Researcher: A tryptophan, the largest of the aromatic residues, sits on a strand at this site, with a helix and some loops nearby. The target is a type VI secretion system effector from Rhodobacterales, possibly a single domain of it, and the binder is a 64-residue minibinder.

Target sequence: MIDAYAWFVGGKKAIKGETNDKTVKEKNGFDLIDFSFGVENQVNVGSSSGGLGSGRVQLDRFEFSKNMDTASCDMVLAACTGDHIPELHLSLRKGGGGGASDSGGEFVHVQMINVVIESVKWSGSDGDESFVDNVVVAFAGIKIDYMKQDMTGKLEAGGAVEWNQTTNEAVMGKPGK

Starting binder: DMRAQYERLKSFDPANMSPGERMFVELMEEVAELMDEEGAENLNPNMLDYLEEPLKEVLARLDR

Modeller: Every structure and binding effect here is calculated, and none is measured. The starting binder has no reliable placement on the target. Each variant is compared with the parent, meaning the best design up to that point.

Researcher: What is the verdict on binder Phe24 to Val, in helix 2?

Modeller: Detrimental, as predicted. The swap trades an aromatic ring for a small branched side chain, leaving less surface to bury. Neither design has a dependable pose, so contacts cannot explain the decline. Phe24 stays.

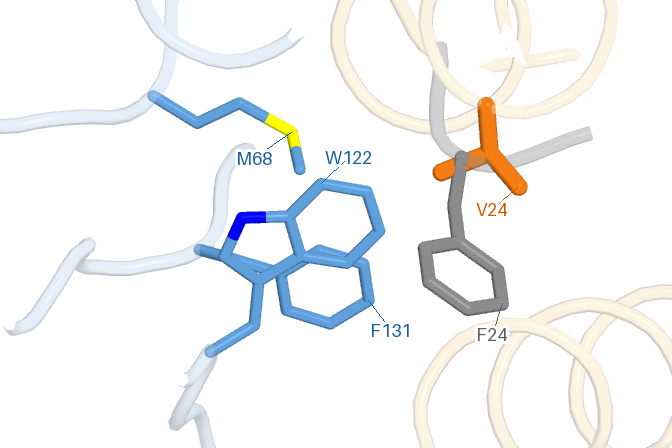
Binder Phe24 to Val with target Met68, Trp122 and Phe131, showing the old side chain in gray, the new one in orange and target residues in blue. Each close-up shows one of several predicted models, with close polar atoms joined by dashes; some don't hold up in repeat predictions, and the text doesn't count them.

Researcher: Does Leu43 to Met, in a binder loop, bring about stronger binding than the parent's?

Modeller: No, predicted binding weakens. Methionine is also hydrophobic, but longer and more flexible. The placement is uncertain with either residue, so no contact accounts for the result, and Leu43 is kept.

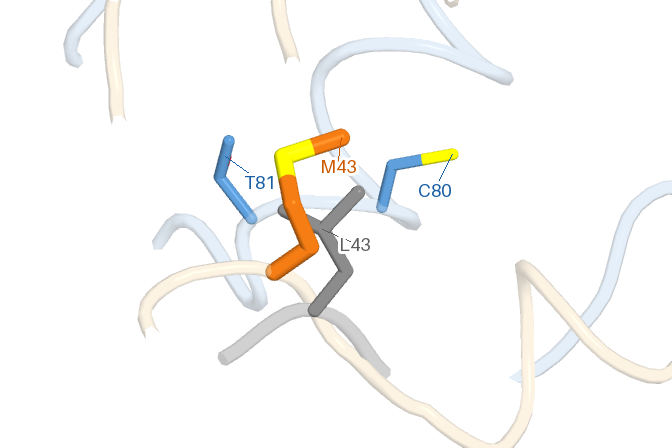
Binder Leu43 to Met, with target Cys80 and Thr81.

Researcher: Comment on whether Met23 to Gln, in the binder's helix 2, favours or disfavours binding.

Modeller: It disfavours binding in the model. Glutamine is similar in length but ends in a polar amide, which may be costly if the position needs to be buried. That is only a guess, since neither design settles on the target. Met23 remains.

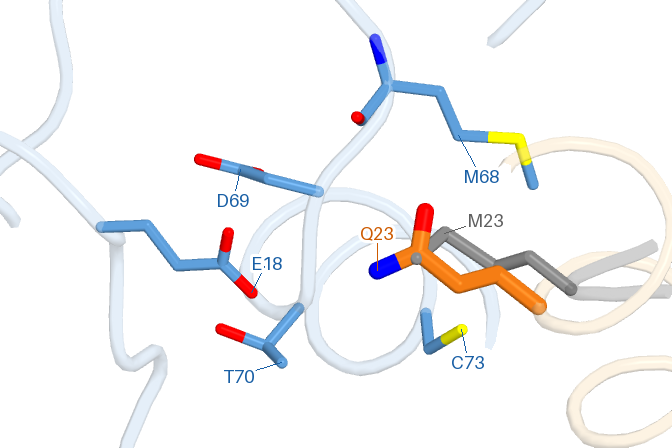
Binder Met23 to Gln, with target Met68, Asp69, Thr70 and Cys73.

Researcher: One variant combines Ala32 to Leu in binder helix 2 with Glu57 to Lys in helix 3. Describe its binding consequence.

Modeller: Improvement, by prediction. The binder now has a pose from which contacts can be read, yet neither new residue touches the target consistently. The larger hydrophobic side chain or the reversed charge might help the binder's own helices sit together, but the contacts do not show why it works, and neither swap can be credited alone. Both pass into the new parent.

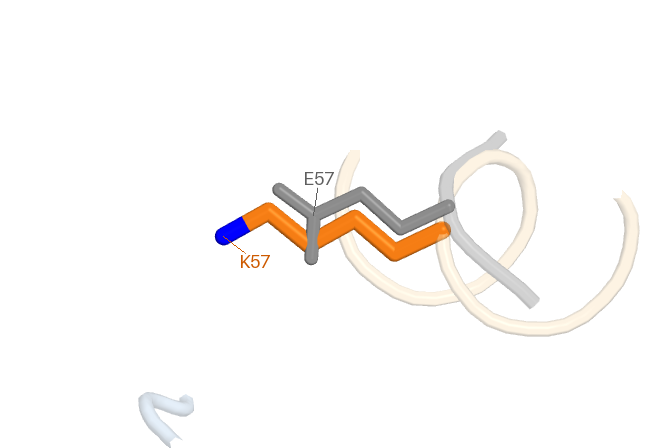
Binder Glu57 to Lys, with no target residue near enough to be drawn.

Researcher: Does Leu27 to Arg, in helix 2, make this a weaker binder?

Modeller: Yes, it is predicted to be weaker. In the parent, Leu27 rests against Cys73 and Val76 of the target's helix and Trp122 of its strand. With arginine, the pose becomes unreliable. A long, charged side chain probably fits poorly among such nonpolar neighbours, so Leu27 stays.

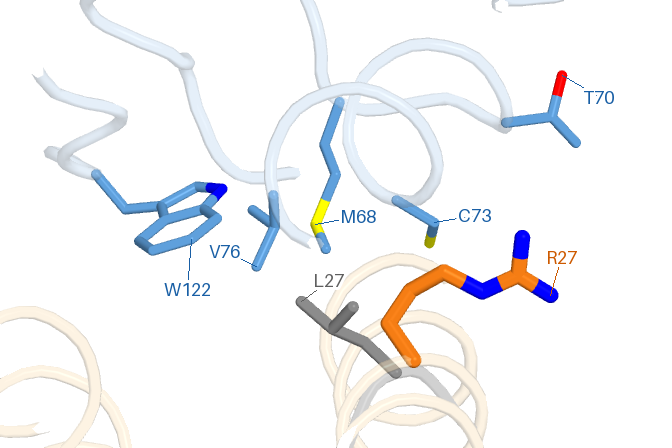
Binder Leu27 to Arg, laid onto the parent's pose, with target Met68, Cys73, Val76 and Trp122.

Researcher: Is binding enhanced by binder Phe24 to Gln?

Modeller: No, computed binding is greatly diminished. The parent's ring lies against the target's Met68, while the glutamine variant has no trustworthy placement. Taken with the valine result, this suggests that the position needs a large nonpolar surface. The parent keeps Phe24.

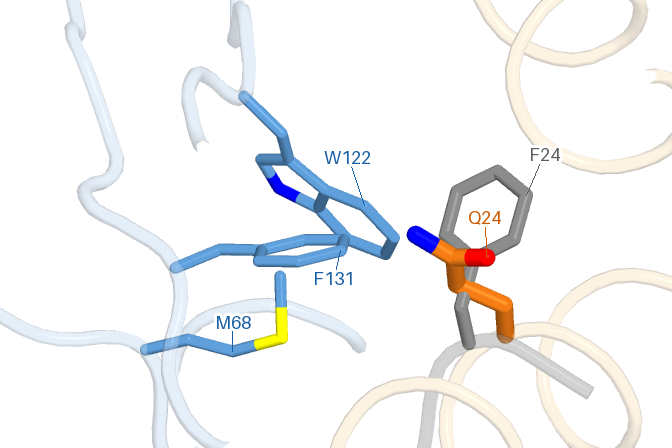
Binder Phe24 to Gln, with target Met68, Trp122 and Phe131.

Researcher: And the verdict on Ser18 to Thr, in the binder loop before helix 2?

Modeller: Beneficial, according to the prediction. Serine only grazes Asp128 and Glu129 in a target loop. Threonine sits against both, reaches Gly127 and makes a hydrogen bond to the backbone of Asp128. The binder's Pro19 also comes to rest on target Glu129. Keeping the hydroxyl while adding a methyl group seems to give a closer fit to this loop, and Thr18 is carried forward.

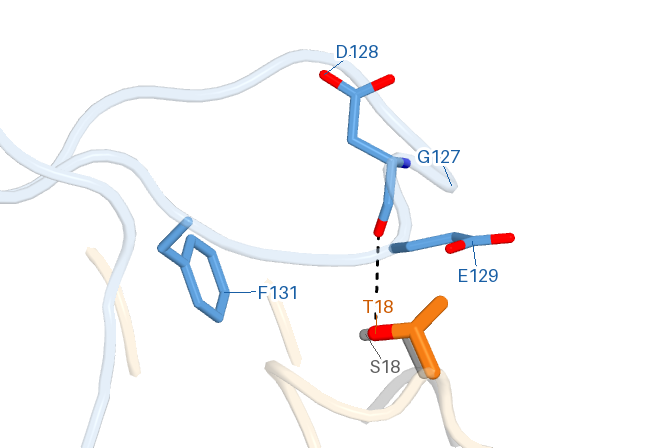
Binder Ser18 to Thr, with target Gly127, Asp128, Glu129 and Phe131.

Researcher: Does Glu21 to Arg, early in the binder's helix 2, strengthen binding?

Modeller: No, modelled binding weakens sharply. Glutamate only brushes the target's Phe131, but with arginine the whole pose is in doubt. So light a contact does not explain so large a loss, and the nearby target loop is acidic, which might seem to suit arginine. One possibility is that glutamate stabilises the start of its helix, where negative charge is generally favourable. Glu21 is retained.

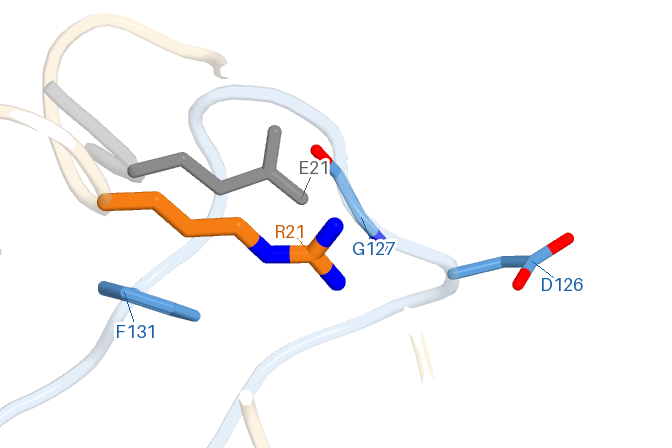
Binder Glu21 to Arg, with target Asp126, Gly127 and Phe131.

Researcher: Does Gly20 to Asp, next door in the same helix, favour or disfavour binding?

Modeller: It is predicted to favour binding. Glycine offers only a main-chain hydrogen bond to the backbone of target Glu129. Aspartate instead lies against target Met68, Ser130 and Phe131, and hydrogen-bonds to the backbone of Phe131. A short carboxylate is a good partner for an exposed backbone amide, which may be why it suits this spot.

Other contacts shift too. Binder Leu27 gains target Leu77, and binder Leu51 gains target Val76, while binder Thr18 loses its hold on target Gly127 and Asp128, hydrogen bond included. The trade appears worthwhile, and Asp20 joins the parent.

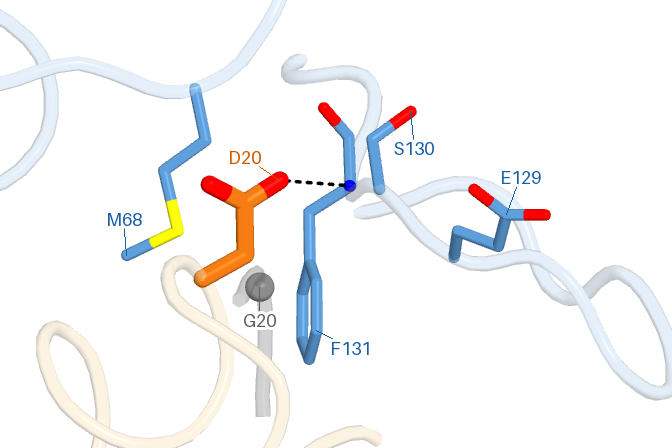
Binder Gly20 to Asp, with target Met68, Glu129, Ser130 and Phe131.

Researcher: What is the consequence of Pro54 to Phe, in binder helix 3?

Modeller: Improvement, in the model. Proline touches the target's Trp122, whereas phenylalanine spans both Trp122 and Phe131. The gain plausibly comes from clustering aromatic rings, and perhaps from restoring the backbone hydrogen bond that proline cannot donate within a helix.

Around it, binder Phe24 moves from target Met68 to Trp122, and binder Tyr50 leaves target Ser119 and forms a hydrogen bond to the backbone of Trp122. Binder Leu43 picks up target Thr81, while binder Met47 lets go of target Val76. This variant becomes the parent.

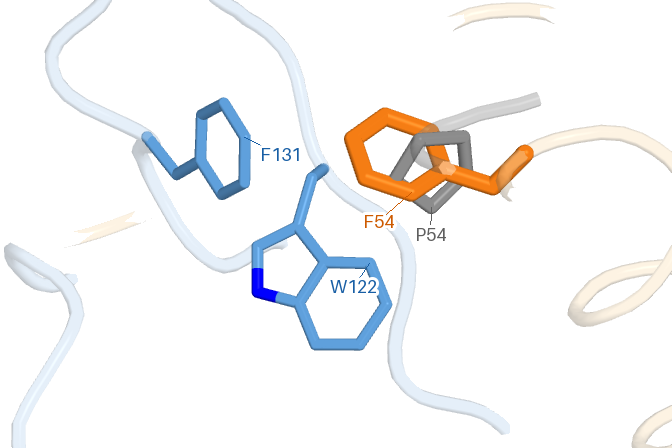
Binder Pro54 to Phe, with target Trp122 and Phe131.

Researcher: Does Arg61 to Lys, further along helix 3, make the binder weaker?

Modeller: No, predicted binding is about the same. Arginine skims the target's Asp126 and Gly127, and lysine skims only Asp126. Both offer a positive charge near an acidic loop without engaging it closely, which may be why they are interchangeable. The parent keeps Arg61.

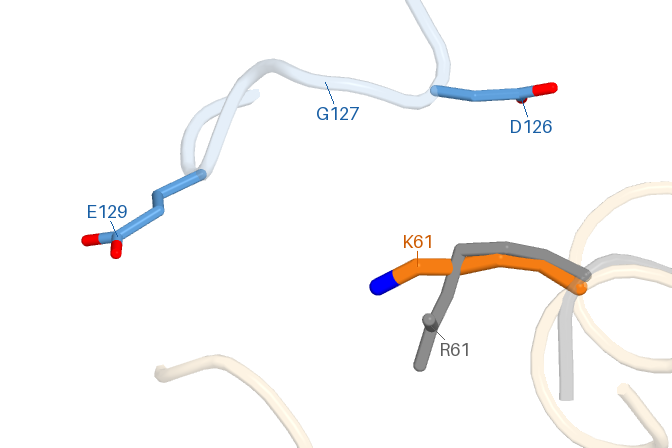
Binder Arg61 to Lys, with target Asp126, Gly127 and Glu129.

Researcher: Is binding enhanced when binder Phe24 goes to Ser?

Modeller: No, it is heavily diminished in the prediction. Phenylalanine presses against the target's Trp122, while serine makes only glancing contact with Met68 and Phe131. Binder Leu27 also loses target Leu77. Binder Arg61 gains hydrogen bonds to the backbone of target Ser125 and Asp128, and contact with Phe131, but these apparently cannot make up for the missing ring. As with valine and glutamine, the likely problem is too little nonpolar bulk. Phe24 stays.

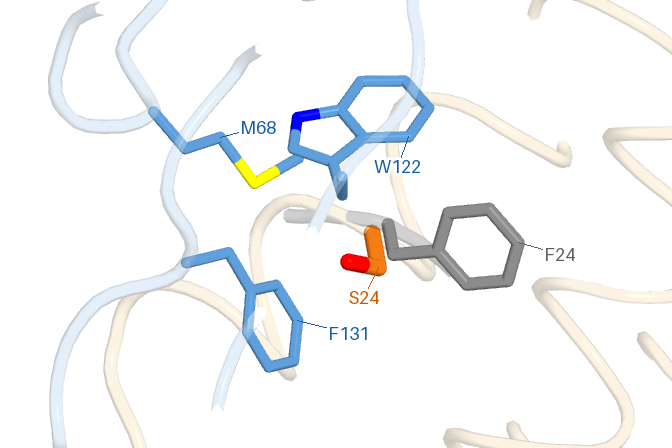
Binder Phe24 to Ser, with target Met68, Trp122 and Phe131.

Researcher: What is the verdict on binder Leu27 to Ile?

Modeller: Roughly neutral, as computed. Isoleucine keeps the target's Cys73, Val76 and Trp122, and exchanges Leu77 for Ser72. Binder Glu30 gains target Cys73 as binder Met23 loses it, and binder Leu34 reaches target Leu77. Set beside the arginine result, this suggests that nonpolar character matters more here than the exact branching. With no clear gain, Leu27 remains.

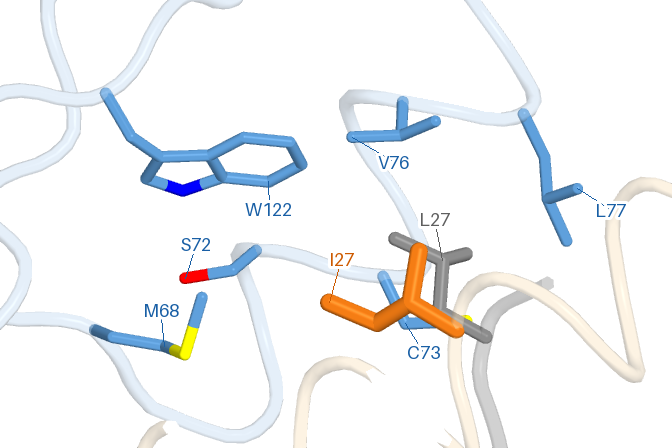
Binder Leu27 to Ile, with target Ser72, Cys73, Val76, Leu77 and Trp122.

Researcher: Does Leu43 to Val, in the binder loop, give stronger binding?

Modeller: No, predicted binding about matches the parent's. Leucine covers Cys80 and Thr81 at the end of the target's helix, and the shorter valine reaches only Cys80. Binder Met47 also loses target Cys80. These edge contacts seem to have some slack, though the earlier decline with methionine warns that not every hydrophobic residue need do as well. Leu43 is kept.

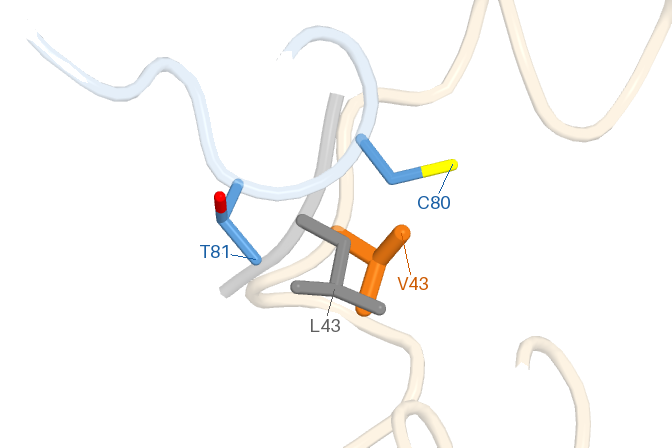
Binder Leu43 to Val, with target Cys80 and Thr81.

Researcher: Comment on binder Phe24 to Met together with Phe54 to Val. Does the pair favour or disfavour binding?

Modeller: It disfavours binding, by prediction. Met24 and Val54 both still touch the target's Trp122, but position 54 no longer reaches target Phe131, and binder Glu21 loses that residue too. Smaller, nonaromatic side chains probably fill the space around these target rings less well. The loss cannot be assigned to either swap alone, and both phenylalanines stay.

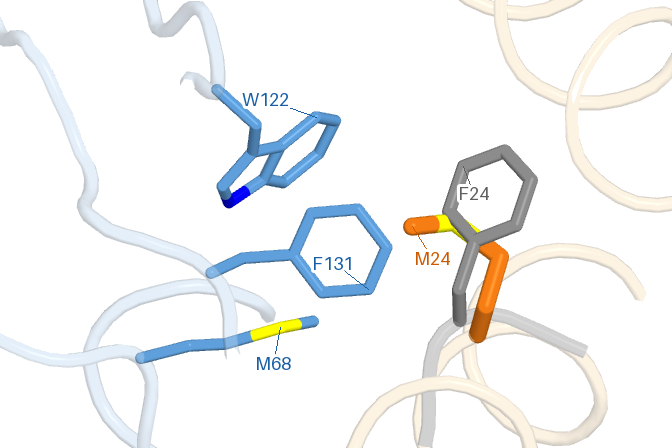
Binder Phe24 to Met, with target Met68, Trp122 and Phe131.

Researcher: Give a verdict on the binding consequence of Met47 to Ile, in binder helix 3.

Modeller: None, or near enough, in the model. Methionine stretches from Ala79 and Cys80 on the target's helix to Ser119 and Val120 on its strand. Isoleucine keeps only the helix contacts, and binder Asn44 loses its hydrogen bond to the backbone of target Ala79. The extra reach therefore seems dispensable, but nothing is gained and Met47 remains.

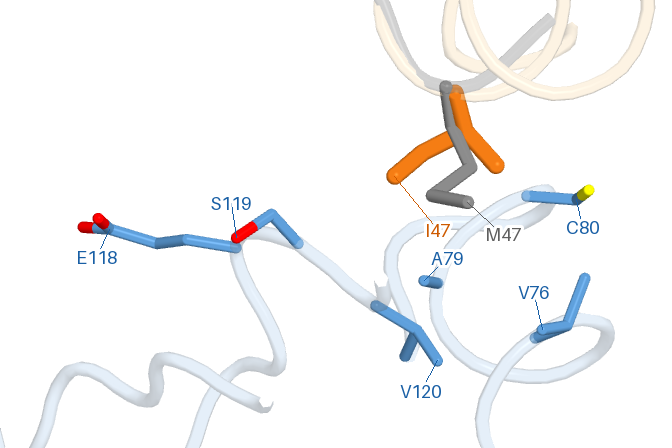
Binder Met47 to Ile, with target Ala79, Cys80, Ser119 and Val120.

Researcher: Does the neighbouring swap, Leu48 to Ile, make this a weaker binder?

Modeller: No, predicted binding is essentially unchanged. Either side chain only just reaches the target's Cys80, so moving the branch point probably alters little at the interface. The parent keeps Leu48.

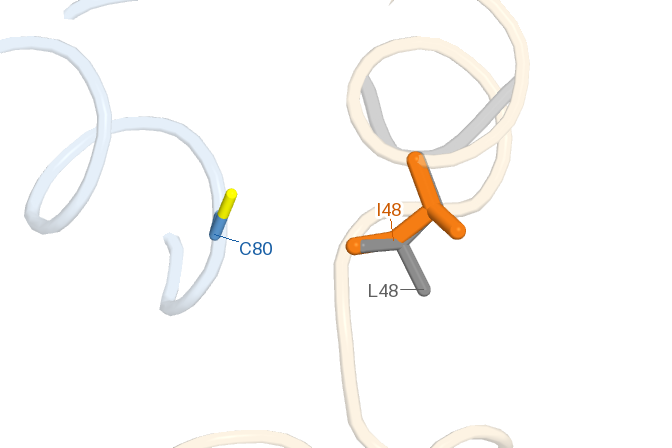
Binder Leu48 to Ile, with target Cys80.

Researcher: Which design is best overall?

Modeller: The one carrying Ser18 to Thr, Gly20 to Asp, Ala32 to Leu, Pro54 to Phe and Glu57 to Lys. It is predicted to bind far better than the starting design, and its interface is modelled with confidence.

Final binder: DMRAQYERLKSFDPANMTPDERMFVELMEEVLELMDEEGAENLNPNMLDYLEEFLKKVLARLDR

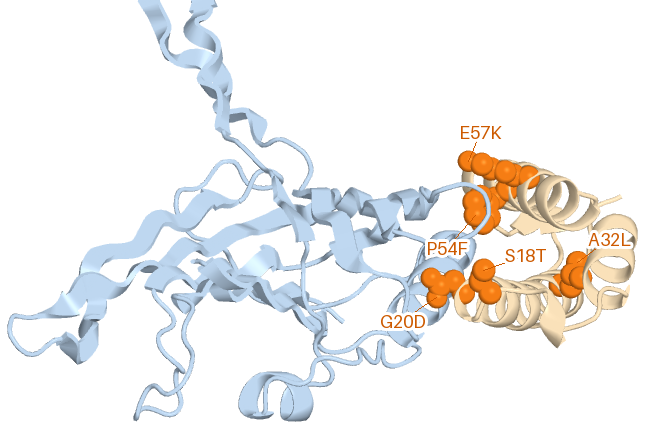
The whole final complex, with the target in pale blue, the binder in pale orange and side chains that differ from the start as orange spheres.

Researcher: What does this target want from a binder?

Modeller: The predictions favour a nonpolar core around the target's Trp122, made from binder Phe24, Leu27, Tyr50, Leu51 and Phe54. They favour a large aromatic ring at 24, another at 54 reaching target Phe131, and leucine or isoleucine at 27 against the target's helix. Beside this core, they favour binder Asp20 bonding to the backbone of target Phe131, with Glu21 and Met23 left in place.

Toward target Cys80, binder positions 43, 47 and 48 each tolerate a conservative branched replacement. The model also shows salt bridges from binder Glu30 to target Lys13 and from binder Arg64 to target Asp126, though no variant tests them.

The predictions argue against small or polar residues at binder position 24, arginine at 21 or 27, and giving up both phenylalanines together. With less certainty, since those poses are unreliable, they also disfavour glutamine at 23 and methionine at 43.